The target is cytidylate kinase from Bacillota.

Target sequence: MSKKVITIAREYGSGGRLIAQKVAEKLGIVYYDNEVIDLAAKEMGFDVDVIRKVSEEKSSGFMYSLSSSAFTLPLNDQVYTMQSKIIRHLASYDACIIVSGCADYILEDFDNVLKVFIHAPLESRIRRVKEDYKENHSDLKKYVVKKDKTRSNYYNYYTTKKWGRLKNFDLTINSDLGINEAADIISKLYLEGKF

Starting nanobody, numbered sequentially along the chain: ELQLVESGGGLVQAGGSLTVSCAASGFRIFQYNMGWSRQAPGKERELVAYISFLGNIKYEDTVKGRFTISRDNAKNTLYLQMNSLKPEDTAMYYCARLSLYGRGEDYWGQGTQVTVSG

All structures and effects on binding described here are computed, and none has been tested by experiment.

What does Q31M do in CDR1? The binder's Gln31 rests against target Val30 and Asp94 and makes backbone-mediated hydrogen bonds with target Tyr32, Asp94 and Ala95. The mutation is predicted to be strongly deleterious relative to the starting design, which remains the template. No reliable pose emerges, plausibly because methionine cannot reproduce the hydrogen bonds of glutamine's amide.

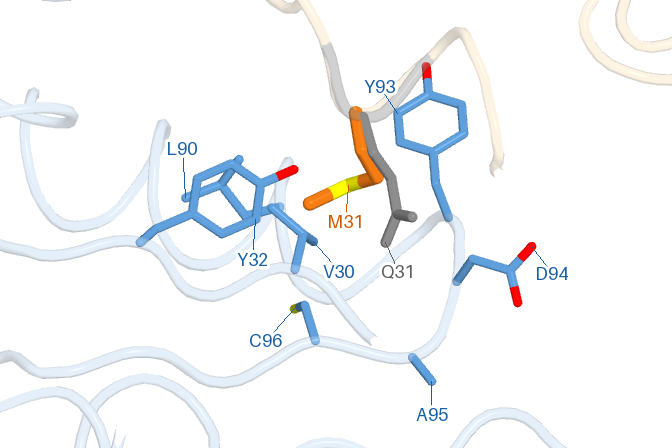
Q31M is overlaid on the template's pose, with the old side chain gray, the new one orange and target residues, including Val30, Asp94 and Ala95, blue. Throughout, dashed lines are the polar contacts of just the one model drawn; the description keeps to bonds found in a majority of the models.

How does S52K fare in CDR2? The binder's Ser52 only grazes target Glu43. This candidate ranks far below the template and cannot be placed with confidence. Although lysine could pair with glutamate in principle, its long chain may not fit here.

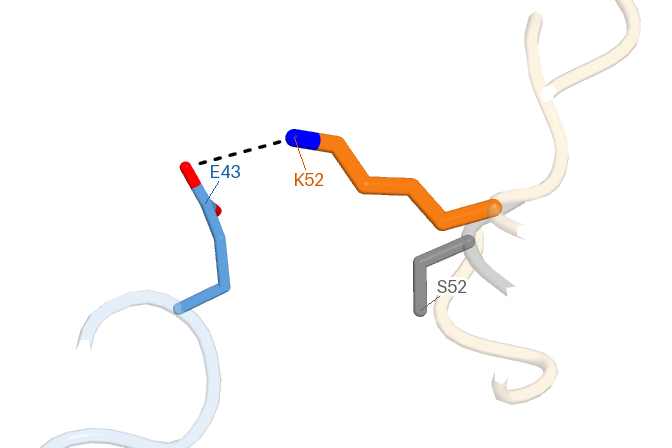
S52K is shown beside target Glu43.

What happens with F53L? The binder's Phe53, in CDR2, lies against target Val36, Ala40 and Leu90, all in helices, and has a backbone hydrogen bond with His89. Leucine is predicted to be highly deleterious. The binding mode becomes uncertain, perhaps because a smaller, branched side chain covers this hydrophobic patch poorly.

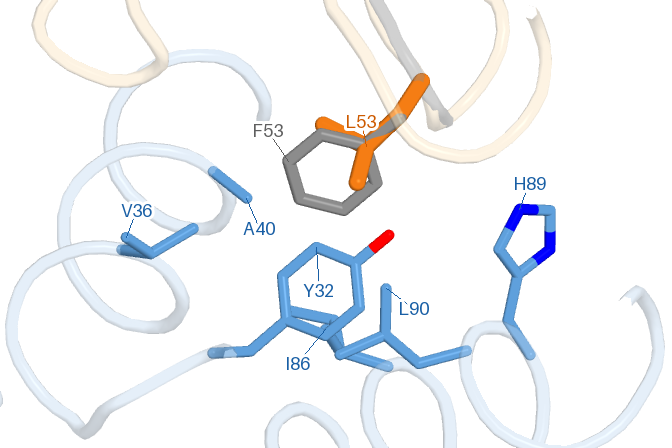
F53L is overlaid on the template's pose near target Val36, Ala40 and Leu90.

And what about F53W? Here a larger ring replaces the same phenylalanine against target Val36, Ala40 and Leu90. The candidate ranks much lower, with no dependable pose. Aromatic character alone seems insufficient, so size and shape probably matter too.

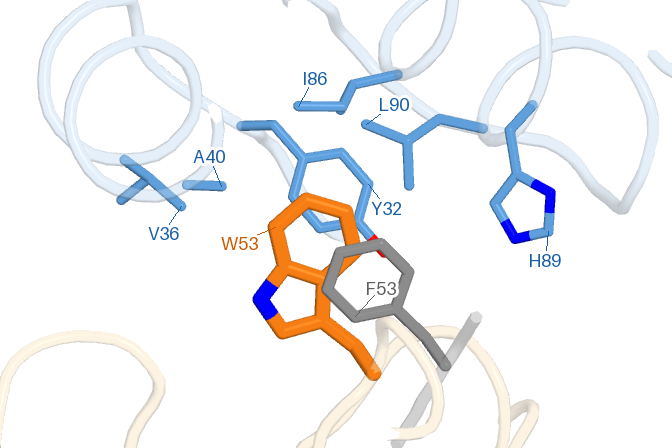
F53W is shown among target Val36, Ala40, His89 and Leu90.

What is the effect of F30I+N56I+Y101F? In the template, Phe30 in CDR1 contacts target Tyr93, and Asn56 in CDR2 brushes target Glu43 and Met44. Tyr101 in CDR3 hydrogen-bonds to target Asp33 and lies along Asp33, Glu35 and Val36. Together the mutations are predicted to be strongly deleterious. The complex is not confidently modeled. Losing the tyrosine hydroxyl could contribute, but the blame cannot be assigned to any one mutation.

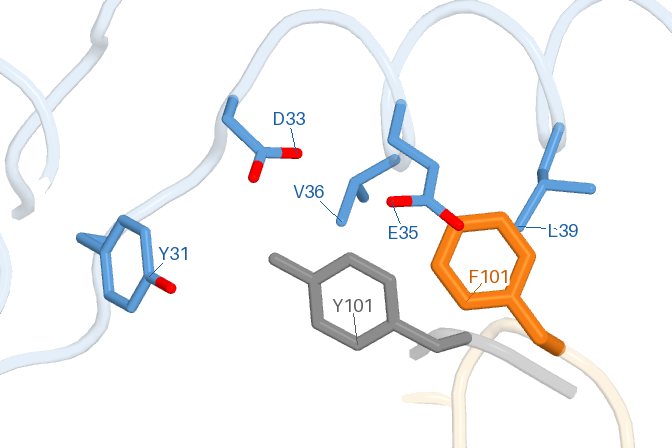
Y101F is overlaid on the template's pose near target Asp33, Glu35 and Val36.

Where does N56V rank? The binder's Asn56 makes only glancing contact with target Glu43 and Met44. This candidate ranks higher and becomes the template. Val56 settles against both residues, probably because its compact nonpolar side chain suits methionine and the carbon stem of glutamate. Elsewhere, binder Gln31 and Asn73 gain contact with target Tyr93, and Asn73 also hydrogen-bonds to it.

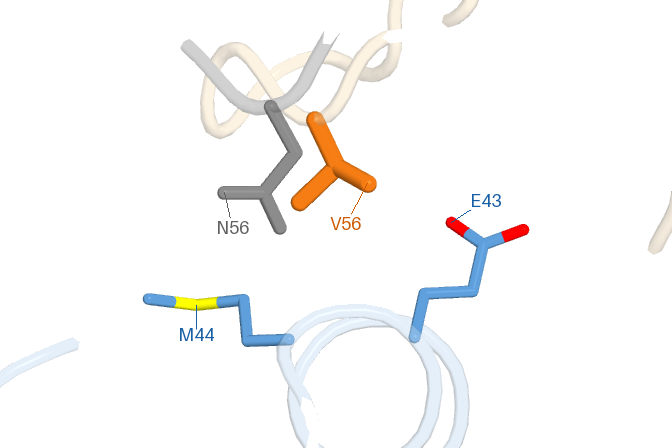
N56V is shown with target Glu43 and Met44.

What follows from Y50D+L100D+Y101I? Tyr50 in CDR2 touches and hydrogen-bonds to target Glu43, while Leu100 in CDR3 meets target Tyr32 and Val36. Binder Tyr101 now hydrogen-bonds to target Arg17 as well as Asp33, and still touches Glu35 and Val36. The combination ranks far lower and yields no trustworthy pose. Adding negative charges near an acidic surface while removing large side chains is a likely cause, though the individual effects cannot be separated.

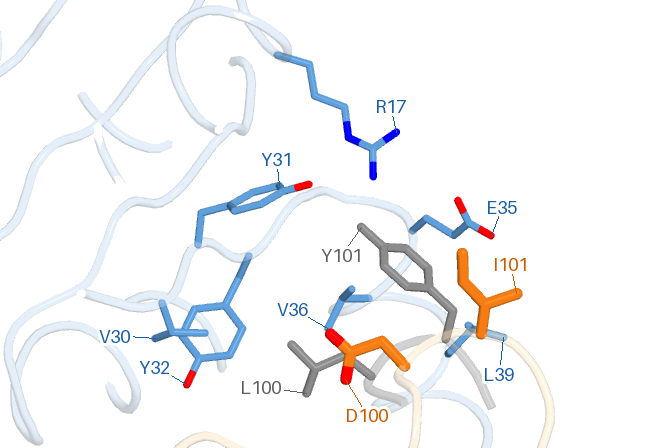
Y101I and L100D are overlaid on the template's pose near target Tyr32, Glu35 and Val36.

Does S52G change anything? It removes the small binder side chain at the edge of target Glu43. The mutation is predicted to be neutral, and the template keeps serine. Gly52 has the same marginal contact, suggesting that the hydroxyl adds little and that lysine's problem is bulk or charge.

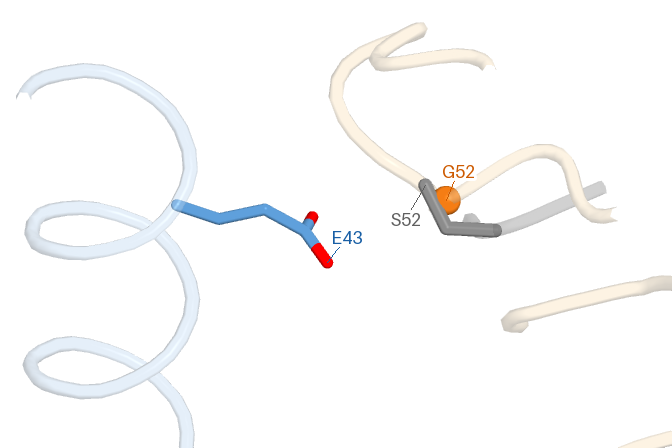
S52G is shown beside target Glu43.

How does F30Y compare with the template? It adds a hydroxyl to the binder ring that leans on target Tyr93. The candidate ranks much lower. Its pose is too uncertain to reveal why, though this spot may disfavor a polar tip or extra length.

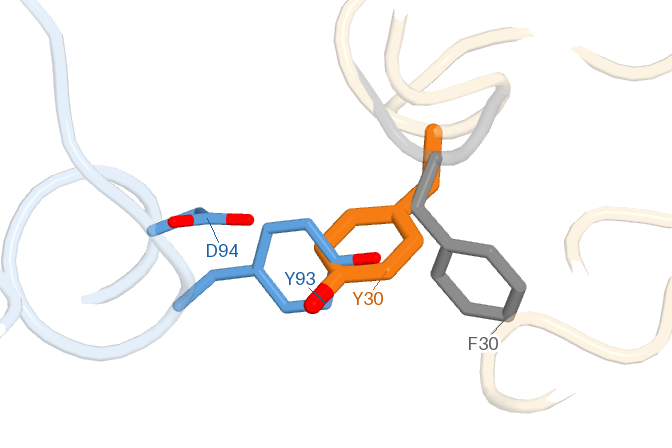
F30Y is overlaid on the template's pose beside target Tyr93 and Asp94.

What does Y50V do? The binder's Tyr50 provides both packing and a hydrogen bond at target Glu43. Valine is predicted to be deleterious. It keeps no consistent contact with the target, presumably because it is too short to reach and has no hydroxyl to offer.

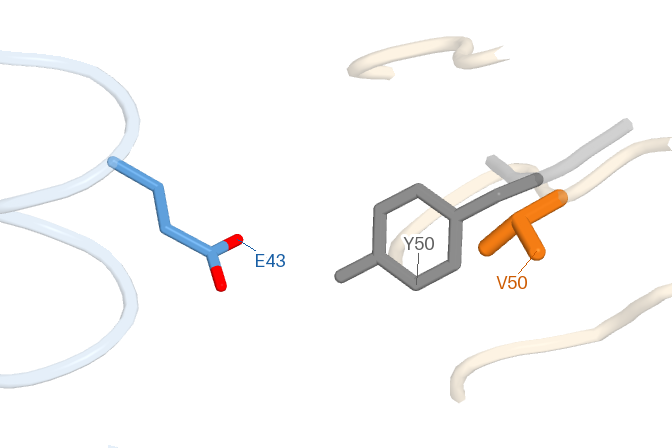
Y50V is shown with target Glu43.

How does the binder respond to S99P? Its Ser99, in CDR3, has no stable contact with the target. This candidate ranks far below the template. Pro99 does not engage the target either, so contacts do not explain the result. Proline may restrict the backbone in a way that disturbs the neighboring loop residues.

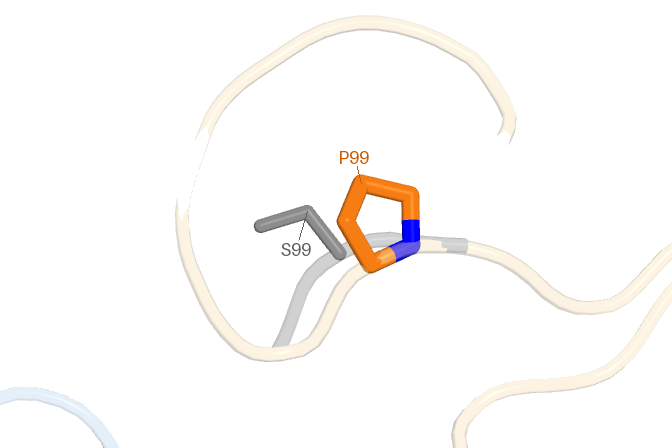
S99P is shown with no target residue close enough to draw.

What comes of F53R? In the current template, Phe53 nestles against target Tyr32, Val36, Ala40 and Leu90. A strongly deleterious effect is predicted, and no convincing pose is found. A charged group probably suits this largely nonpolar patch badly. Together with the leucine and tryptophan results, this points to a specific fit for phenylalanine.

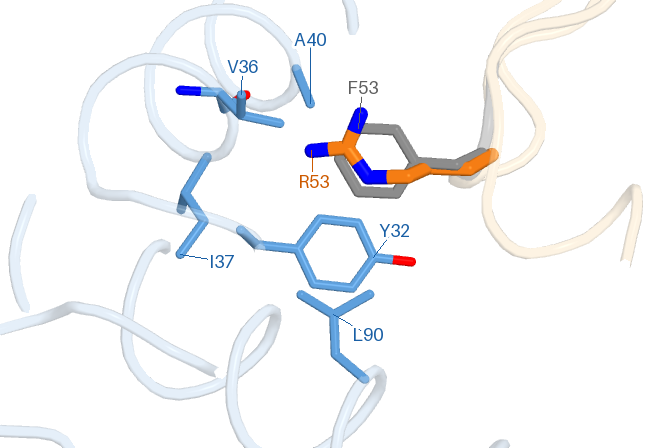
F53R is overlaid on the template's pose near target Tyr32, Val36, Ala40 and Leu90.

How does Y101R fare? The binder's Tyr101 hydrogen-bonds to target Arg17 and Asp33 and lies against Asp33, Glu35 and Val36. The mutation is predicted to be beneficial and joins N56V in the template. Arg101 forms a salt bridge with target Asp33, touches and hydrogen-bonds to target Tyr31, and retains the Glu35 and Val36 contacts. The charge pairing and added contact likely outweigh the lost bond to Arg17.

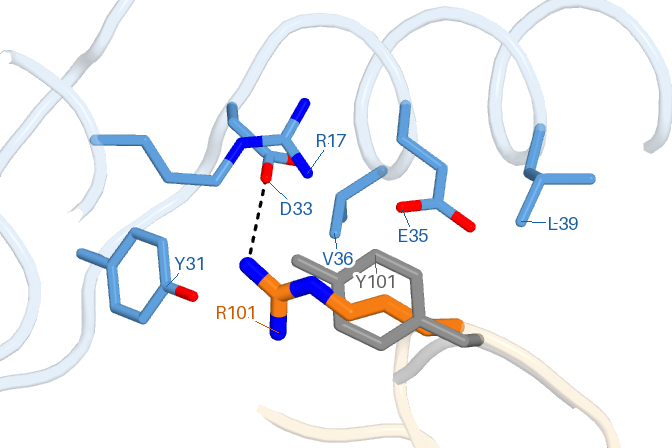
Y101R is shown among target Arg17, Tyr31, Asp33 and Glu35.

What is the result of L54G? Leu54, in the template's CDR2, sits against target Ala40, Met44 and Ile86. With glycine, the candidate ranks much lower. Gly54 only skims Met44, so lost hydrophobic packing is the probable cause, perhaps along with a looser loop. Meanwhile, binder Arg28 gains packing against target Asp94, and binder Gln31 loses its contact with target Tyr93.

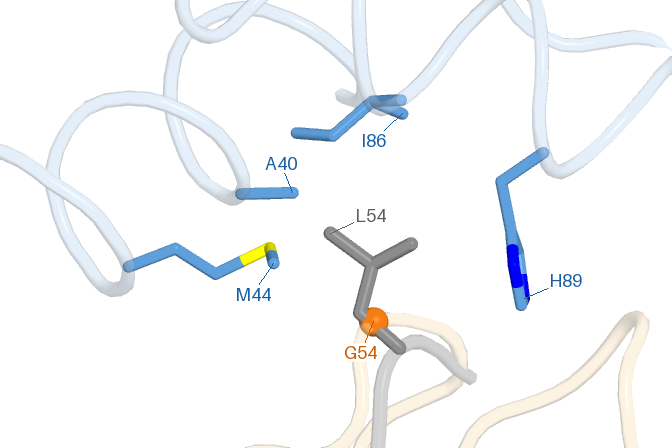
L54G is shown with target Ala40, Met44, Ile86 and His89.

What happens with F30I+L54M+G102P? Binder Phe30 touches target Tyr93, binder Leu54 meets target Ala40, Met44 and Ile86, and Gly102 in CDR3 has no lasting target contact. The combination is predicted to be beneficial and becomes the template.

Ile30 keeps the Tyr93 contact, Met54 lies against target Met44, Ile86 and His89, and Pro102 reaches target Leu39. Binder Arg28 gains packing against target Asp94, binder Gln31 bonds to the Asp94 backbone, and binder Phe53 recovers its backbone hydrogen bond with target His89. In exchange, Phe53 leaves target Tyr32, and target Tyr93 loses its contact with Gln31 and its hydrogen bond with Asn73. Broader nonpolar coverage and a stiffer CDR3 may explain the gain, but no mutation can be credited alone. F30I also occurs in the deleterious F30I+N56I+Y101F candidate, so its own effect stays unresolved.

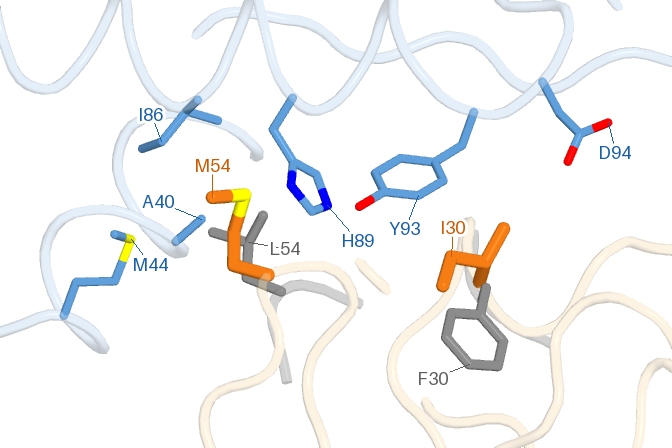
L54M and F30I are shown with target Met44, Ile86, His89 and Tyr93.

Which design ranks highest overall? It carries F30I+L54M+N56V+Y101R+G102P, ranks far above the starting nanobody, and has a confidently predicted interface.

Its sequence is: ELQLVESGGGLVQAGGSLTVSCAASGFRIIQYNMGWSRQAPGKERELVAYISFMGVIKYEDTVKGRFTISRDNAKNTLYLQMNSLKPEDTAMYYCARLSLRPRGEDYWGQGTQVTVSG

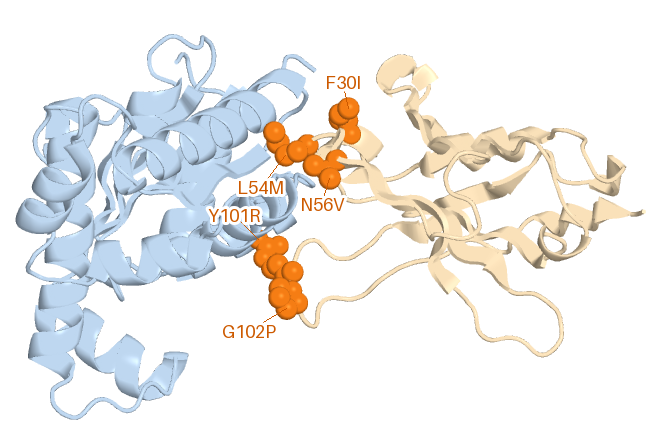
The whole final complex is shown with the target pale blue, the binder pale orange and the side chains that differ from the start as orange spheres.

What, then, does this target want from a binder? On its helices, the predictions favor well-fitted nonpolar side chains: phenylalanine at binder position 53 against target Val36, Ala40 and Leu90, leucine or methionine at 54 against target Met44 and Ile86, and valine at 56 against target Glu43 and Met44. Binder Leu100 and Pro102 extend this coverage over target Val36 and Leu39, and binder Ile30 meets target Tyr93, although their separate contributions are not established.

Around that patch, the predictions favor polar partners: binder Gln31 for the target's loop backbone, Tyr50 for target Glu43, and Arg101 for target Asp33. Binder Arg28, never mutated, adds a modeled salt bridge to target Asp94. They disfavor leucine, tryptophan or arginine at binder position 53, methionine at 31, tyrosine at 30, lysine at 52, proline at 99, and much shorter side chains at 50 or 54. Negative charges facing this acidic surface are probably also best avoided, though that evidence comes only from combined mutations.